# Nanobody substitutions against a CbiX/SirB N-terminal domain-containing protein

The target is a CbiX/SirB N-terminal domain-containing protein from a Leptospiraceae bacterium.

Target sequence: MRSNRGFILLDHGSRRAEANAVVEAVAGEIQNRRPDLSVAWAHLEICPPDLRSVVANMAEDGKREIIVHPFMLAPGKHAARDIPGLVATLESEYPQISFRVTAPIGAHPDLATIVLDRAKV

Starting nanobody binder, numbered sequentially: QVQLQESGGGLVQPGGSLRLSCAASGSTSSIEYMGWYRQVPGKERELVATISIIGSTYFADSARGRFTISRGNAKNTVYLQMNNLKPEDTAVYYCWSLDSDSDDPLTWGQGTQVTVSS

This is the structural model for those sequences.
């Protein structure tokens, strides 16, 4: 099935495979819930795939829109500056694609629910 | 320190298959990923495939569906099975590893040539 919209979860990246597996698992769950999107993950640093390579794959696959979600509670100063800059560079390289960067997870109200659930209270 | 030794490259006709092997030695207990990049002269290395210690895999679009990657448990060996090879797969293939504990976490092999021509 071909989808016109890409959706990329972008985390910091880690040397530890178990840490990187979190974004991969969440991307899979989103893909299951939204078969109309092409869902992928990418890492800013350290471990492949990086954002540029995932965007290149989506462009080759004919995507016309790519949504980038910073998969972070609160991005650090470096990541907050570098993500918009990286996406702007990609916009220049892929004028046929519309890019949008969402807010990170941050202090989203549902996080309190998740924390209480993990604590079993 | 980790050392990586590739083998299995060679000359093959279009449509053919090759299997690359990469054996890791030295301080291998903290390796988290192994995988393959390739390089055509004059171009940057590009990702082909990775496999993690927990079994997660990733493939570049050019490899997806034609290549498989697997990891041997006993020797920290990774294999890249390449099927339905095309002339554009011609490159030097480098084994690569990512280590969680070392000051220099990335290790590269010396490369093995794959040539696909009629």

All structures and effects below are computed, and none is confirmed by experiment.

## Trial 1: Y33G+I54L+L98I

The starting design is the first template. Its CDR1 Tyr33 contacts target Ala17 and Cys47 and hydrogen-bonds to Asn20. CDR2 Ile54 lies against target Ala17 and Glu18, and CDR3 Leu98 against Arg15 and Cys47. Scoring these substitutions suggests much poorer binding, with no reliable pose. Glycine removes both the ring and its hydroxyl, making Y33G a plausible cause.

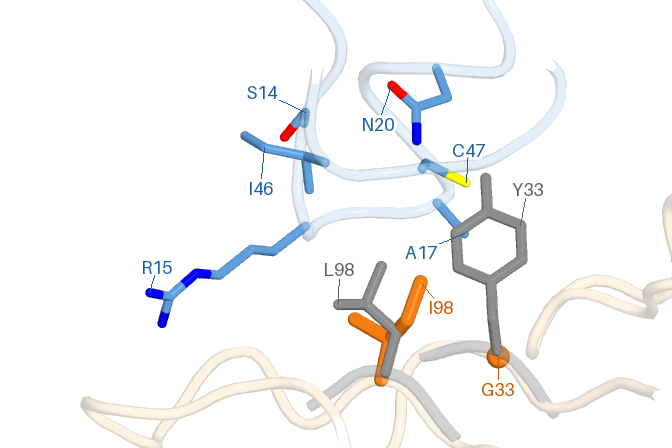
L98I and Y33G overlaid on the template's pose near target Arg15, Ala17, Asn20 and Cys47, with old side chains gray, new ones orange and target residues blue. Only one of the repeated predictions is pictured each time, with dashes for its possible hydrogen bonds; some don't hold up in repeat predictions, and the text doesn't count them.

## Trial 2: E32D+S102N

Binder Glu32 (CDR1) contacts target Arg15, forms a salt bridge with Arg16 and hydrogen-bonds to the Ala17 backbone. Binder Ser102 (CDR3) makes a backbone hydrogen bond to Arg15. According to the prediction, the variant binds about as well as the template, which stays. The shorter Asp32 loses the arginines but keeps the Ala17 bond, and Asn102 preserves the backbone bond. The salt bridge therefore seems dispensable.

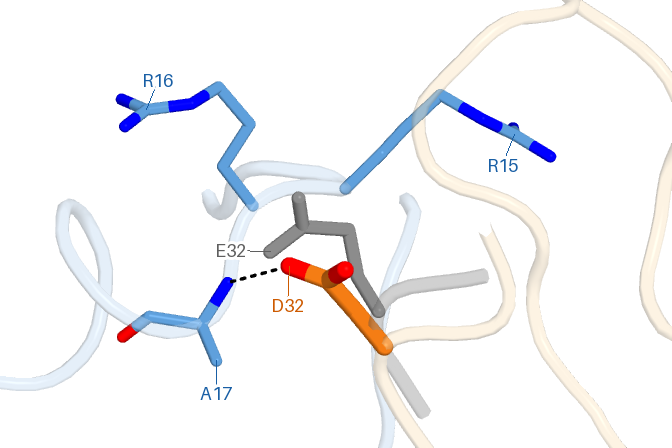
E32D beside target Arg15, Arg16 and Ala17.

## Trial 3: I54T+W96L+S100E

Binder Ile54 meets target Ala17 and Glu18. In CDR3, Trp96 rests on target Pro48, while Ser100 only grazes Arg15 and Arg16. It would seem that these substitutions leave predicted affinity far lower. No dependable pose emerges, although losing the favorable packing of an aromatic ring against proline could contribute.

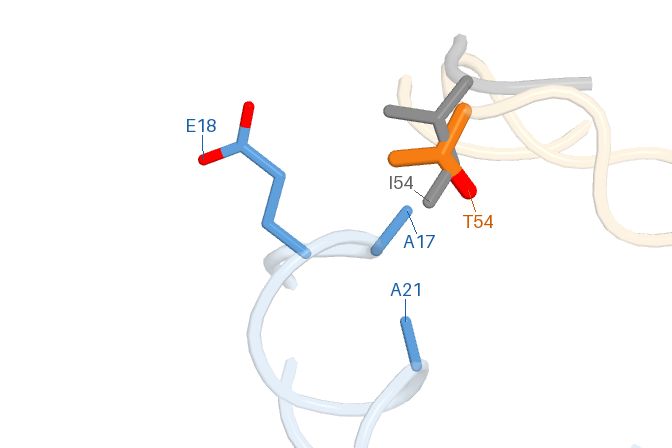
I54T beside target Ala17, Glu18 and Ala21.

## Trial 4: Y33V+S102D+P105S

Binder Tyr33 spans target Ala17, Asn20 and Cys47, while Ser102 and Pro105 of CDR3 both engage Arg15. The variant is predicted to underperform the template by a wide margin and cannot be placed with confidence. Valine lacks tyrosine's reach and hydroxyl, and replacing proline may loosen CDR3.

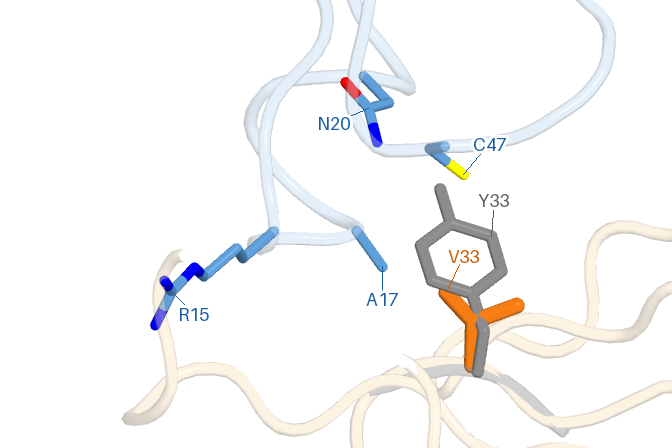
Y33V overlaid on the template's pose near target Arg15, Ala17, Asn20 and Cys47.

## Trial 5: E32D+I53M+S102Y

Binder Glu32 engages target Arg15 through Ala17, Ile53 (CDR2) brushes Ala17, and Ser102 bonds through its backbone to Arg15. Scoring the variant suggests much weaker binding, and its pose is uncertain. Because E32D was tolerated in trial 2, the longer Met53 or the bulky Tyr102 is the likelier cause.

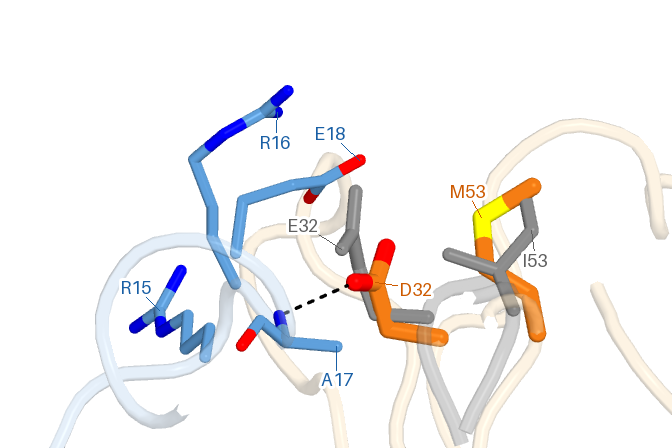
E32D and I53M near target Arg15, Arg16, Ala17 and Glu18.

## Trial 6: S100R+D103N

In the binder's CDR3, Ser100 has only marginal contact with target Arg15 and Arg16, and Asp103 with Arg15. According to the prediction, this variant binds better, and it becomes the template. Arg100 lies against both target arginines, and Asn103 makes a backbone hydrogen bond to Arg15. Binder Glu32 trades packing against Arg15 for Ala17. The added contacts may outweigh the repulsion expected between binder Arg100 and target Arg16.

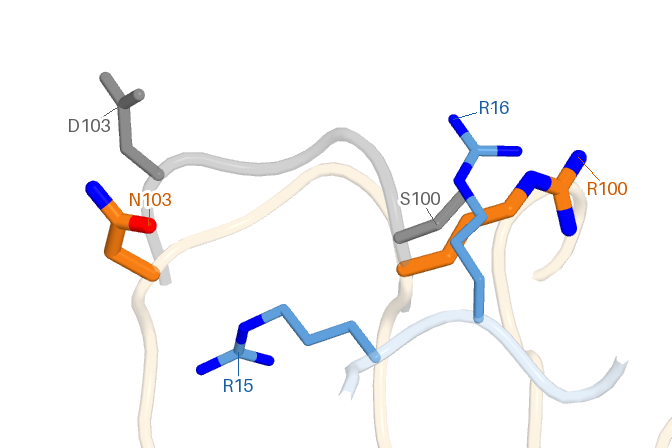
S100R and D103N beside target Arg15 and Arg16.

## Trial 7: E32R+D99I

Binder Glu32 contacts target Arg16 and hydrogen-bonds to the Ala17 backbone, while Asp99 (CDR3) makes a backbone hydrogen bond to Arg15. These substitutions appear to leave computed affinity much lower, with no credible pose. Removing two acids and adding a positive charge probably suits this arginine-bearing target loop poorly.

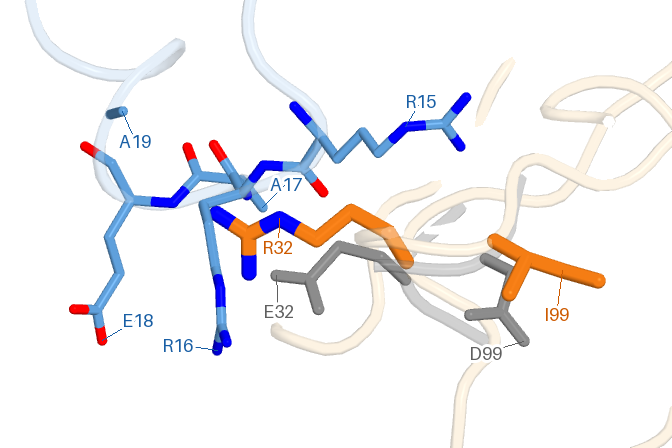
E32R and D99I overlaid on the template's pose near target Arg15, Arg16 and Ala17.

## Trial 8: S56D+N103E

Binder Ser56 (CDR2) lightly touches target Glu24 in this template, and Asn103 bonds through its backbone to Arg15. The binder with S56D+N103E falls far short of the template in predicted binding. Glu103 keeps the backbone bond, but Asp56 presses against target Glu24. Repulsion between these carboxylates is the likely problem.

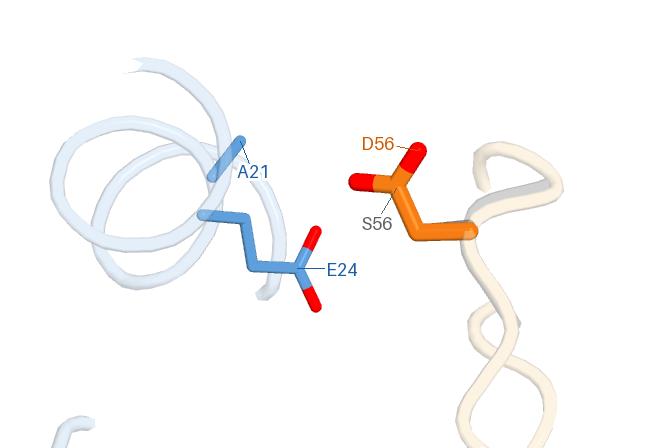
S56D beside target Ala21 and Glu24.

## Trial 9: Y33P+L98M+D99E

Binder Tyr33 contacts target Ala17, Asn20 and Cys47, Leu98 meets Arg15 and Cys47, and Asp99 makes a backbone bond to Arg15. Scoring these substitutions suggests far poorer binding, without a trustworthy pose. Proline cannot reproduce tyrosine's contacts and may distort CDR1, though the CDR3 changes could also matter.

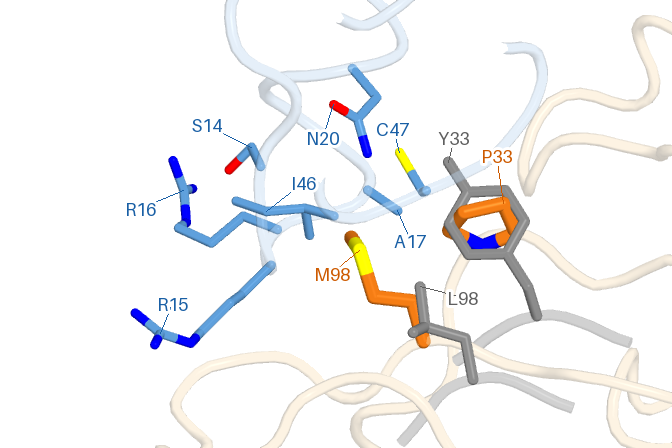
L98M and Y33P near target Arg15, Ala17, Asn20 and Cys47.

## Trial 10: L98M+R100N

Binder Leu98 sits against target Arg15 and Cys47, and Arg100 against Arg15 and Arg16. The prediction has this variant binding worse than the template. Met98 keeps leucine's partners and adds target Ile46, but Asn100 scarcely reaches Arg15. Binder Asp101 also loses a salt bridge to target Arg16, so weaker contact with the arginine pair may explain the decline.

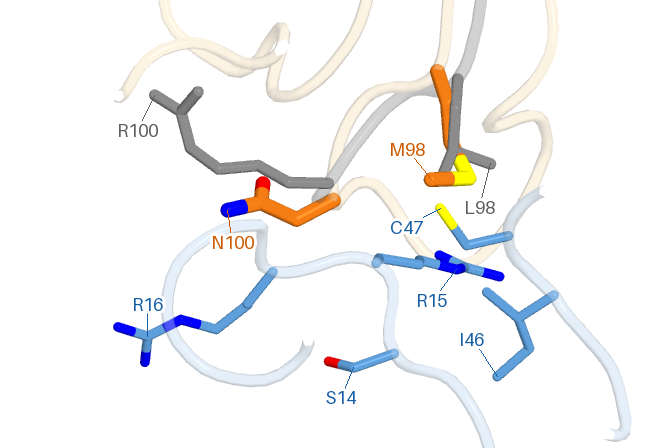
L98M and R100N near target Arg15, Arg16, Ile46 and Cys47.

## Trial 11: E32D+Y58F+L106P

Binder Glu32 contacts target Arg16 and Ala17. Tyr58 (CDR2) lies against target Trp41 and Pro49 and hydrogen-bonds to Asn57, while Leu106 (CDR3) touches Pro48. It would seem that these substitutions leave predicted affinity higher, and all three enter the template.

Asp32 keeps the Ala17 backbone bond, and Pro106 makes no lasting target contact. Phe58, lacking the hydroxyl, settles against target Pro49, Ser53 and Val54, while binder Phe59 and Asp61 gain backbone hydrogen bonds to Asn57. A better fit along this target helix may account for the gain, but Y58F is not tested alone.

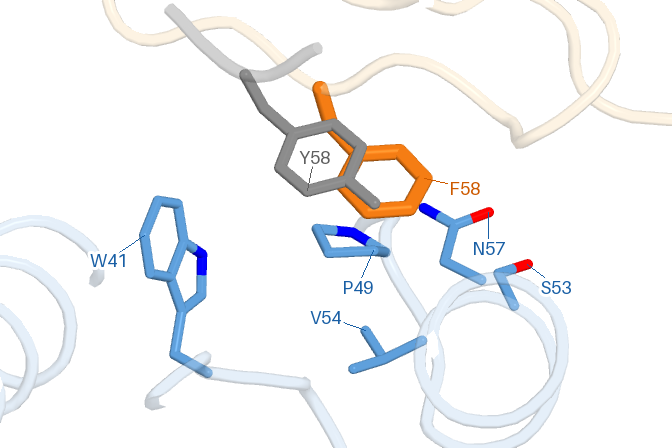
Y58F among target Trp41, Pro49, Ser53, Val54 and Asn57.

## Trial 12: S52A+R100T+D101E

Binder Ser52 (CDR2) grazes target Ala17. Arg100 lies against target Arg16, with which Asp101 forms a salt bridge. The variant is predicted to underperform the template greatly. Ala52 remains peripheral and Thr100 contacts both target arginines, but Glu101 has no stable partner. Keeping the charge while lengthening the side chain may not preserve the geometry of the bridge.

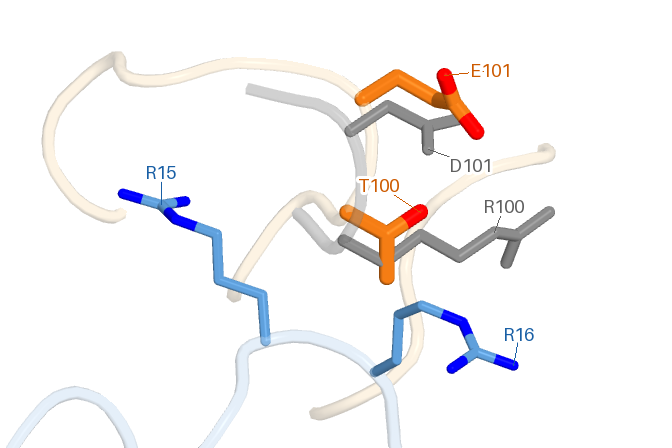
R100T and D101E near target Arg15 and Arg16.

## Trial 13: L98I+R100D+S102D

Binder Leu98 contacts target Arg15 and Cys47, Arg100 meets Arg16, and Ser102 makes a backbone bond to Arg15. Scoring the variant suggests much poorer binding. Binder Asp100 and Asp99 form new salt bridges to target Arg16 and Arg15, respectively. However, Asp101 loses its bridge, Ile98 loses Cys47, and Asp102 loses the backbone bond. Extra charge pairing apparently cannot compensate for the rearranged contacts.

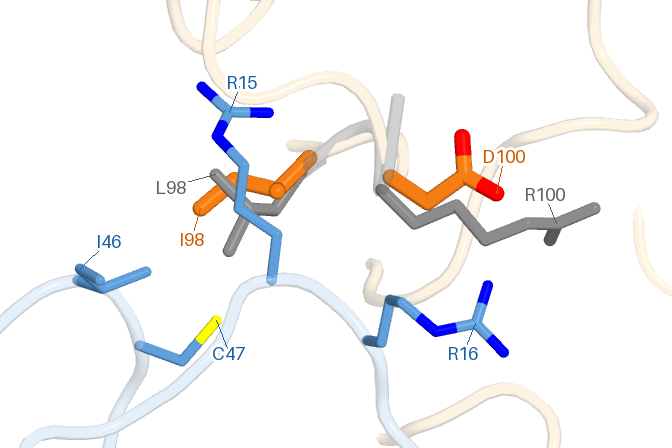
L98I and R100D near target Arg15, Arg16, Ile46 and Cys47.

## Trial 14: D32E+R100S

Binder Asp32 hydrogen-bonds to the backbone of target Ala17, and Arg100 rests against Arg16. According to the prediction, restoring both starting residues gives far worse binding than the template. Glu32 keeps the Ala17 bond and reaches both target arginines, but Ser100 hardly touches Arg15. The Asp101 salt bridge disappears, as in every variant replacing Arg100, suggesting that this arginine helps position its neighbor.

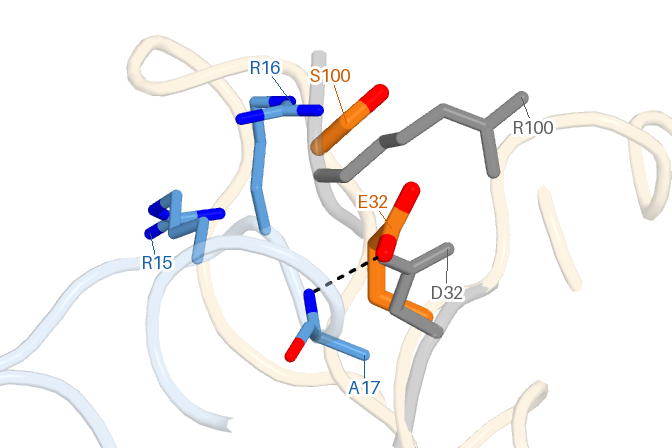
D32E and R100S beside target Arg15, Arg16 and Ala17.

## Trial 15: I53K+L98I

Binder Ile53 brushes target Ala17, and Leu98 contacts Arg15 and Cys47. These substitutions seem to leave computed affinity lower. Lys53 lies against Ala17 and gains a salt bridge with target Glu18, while Ile98 retains both of leucine's partners. The contacts do not explain the decline.

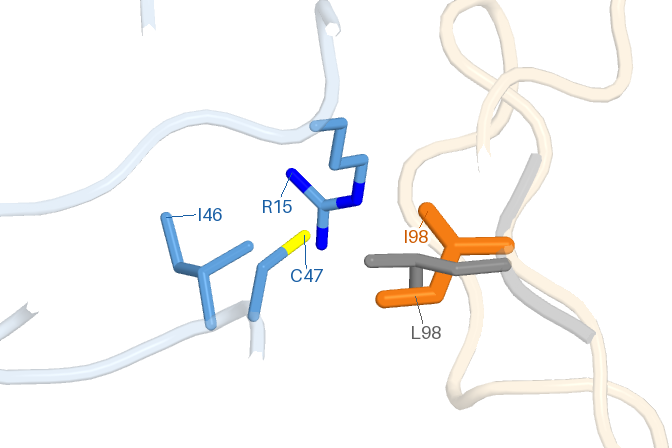
L98I beside target Arg15, Ile46 and Cys47.

## Trial 16: I54L+N103S

Binder Ile54 rests on target Ala17, and Asn103 is only marginally in contact with Arg15 in this template. The binder with I54L+N103S is predicted to outbind the template and replaces it. Leu54 and Ser103 make essentially the same contacts as their predecessors, so the reason is unclear. The result does suggest that I54L was not the main liability in trial 1.

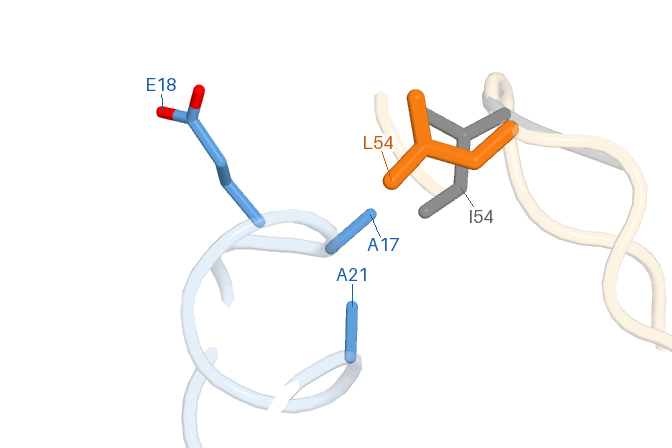
I54L beside target Ala17, Glu18 and Ala21.

## Trial 17: Y33D+F58W

Binder Tyr33 contacts target Ala17 and Cys47 and hydrogen-bonds to Asn20, while Phe58 fits against Pro49, Ser53 and Val54. Scoring the pair suggests much poorer binding, and no convincing pose is found. Aspartate puts a short, charged group where a ring packed, and tryptophan may be too large for the phenylalanine site.

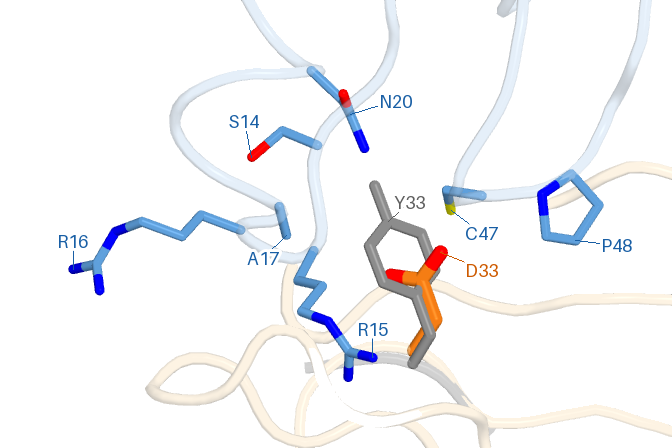
Y33D overlaid on the template's pose near target Ala17, Asn20 and Cys47.

## Trial 18: L98Q+S102D

Binder Leu98 meets target Arg15 and Cys47, and Ser102 bonds through its backbone to Arg15. According to the prediction, the variant binds worse than the template. Asp102 keeps the backbone bond, whereas Gln98 retains Arg15 but loses Cys47. A polar amide is probably less suited than leucine to this nonpolar contact.

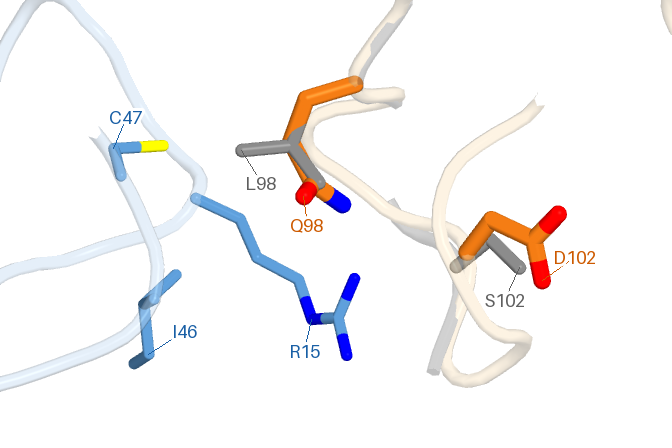
L98Q and S102D near target Arg15, Ile46 and Cys47.

## Trial 19: S56T+D104E

Binder Ser56 hydrogen-bonds to target Glu24, and Asp104 (CDR3) makes a backbone hydrogen bond to Arg15. It would seem that these substitutions leave predicted affinity about where it was, and the template is kept. Both bonds persist, probably because threonine keeps a hydroxyl and the bond at position 104 uses the main chain. Thr56 adds packing against target Glu24 and Trp41 without evident benefit.

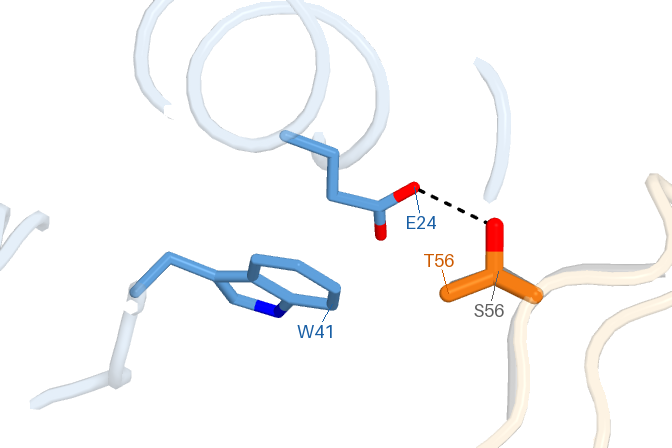
S56T beside target Glu24 and Trp41.

## Final design and target preferences

The best design is that of trial 16, carrying E32D+I54L+Y58F+S100R+D103S+L106P relative to the start. Its predicted binding is far better than that of the starting nanobody, and its interface is modelled with confidence.

Final sequence: QVQLQESGGGLVQPGGSLRLSCAASGSTSSIDYMGWYRQVPGKERELVATISILGSTFFADSARGRFTISRGNAKNTVYLQMNNLKPEDTAVYYCWSLDRDSSDPPTWGQGTQVTVSS

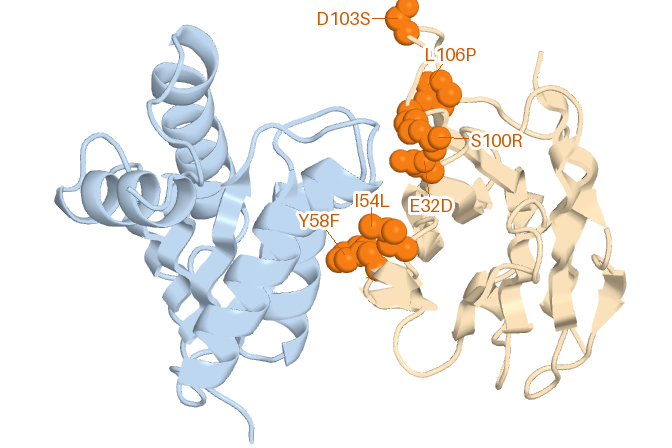
The final complex, with the target pale blue, the binder pale orange and side chains that differ from the start as orange spheres.

Because substitutions were always combined, individual preferences are inferences. At target Arg15 and Arg16, the predictions favor a CDR3 with long Arg100 beside short, acidic Asp101, which bridges to Arg16. Binder positions 99, 102 and 104 supply backbone hydrogen bonds to Arg15, and the latter two tolerate Asn and Glu, respectively.

Around target Ala17, Asn20 and Cys47, they favor an acid at binder position 32, the ring and hydroxyl of Tyr33, and nonpolar leucines at 54 and 98. Binder Trp96, Leu47 and Thr50 cover target Pro48, while Phe58 offers a nonpolar ring to Pro49, Ser53 and Val54. Nearby, binder Phe59, Asp61 and Arg64 hydrogen-bond to target Asn57, and Arg64 pairs with the target's Asp61. Opposite target Glu24, binder position 56 suits a small hydroxyl side chain.

The predictions argue against replacing binder Tyr33, Leu98 or Arg100, placing an acid at position 56, or making position 32 basic. They also discourage adding salt bridges on charge alone, since the new pairs at positions 53 and 100 both came with poorer computed binding.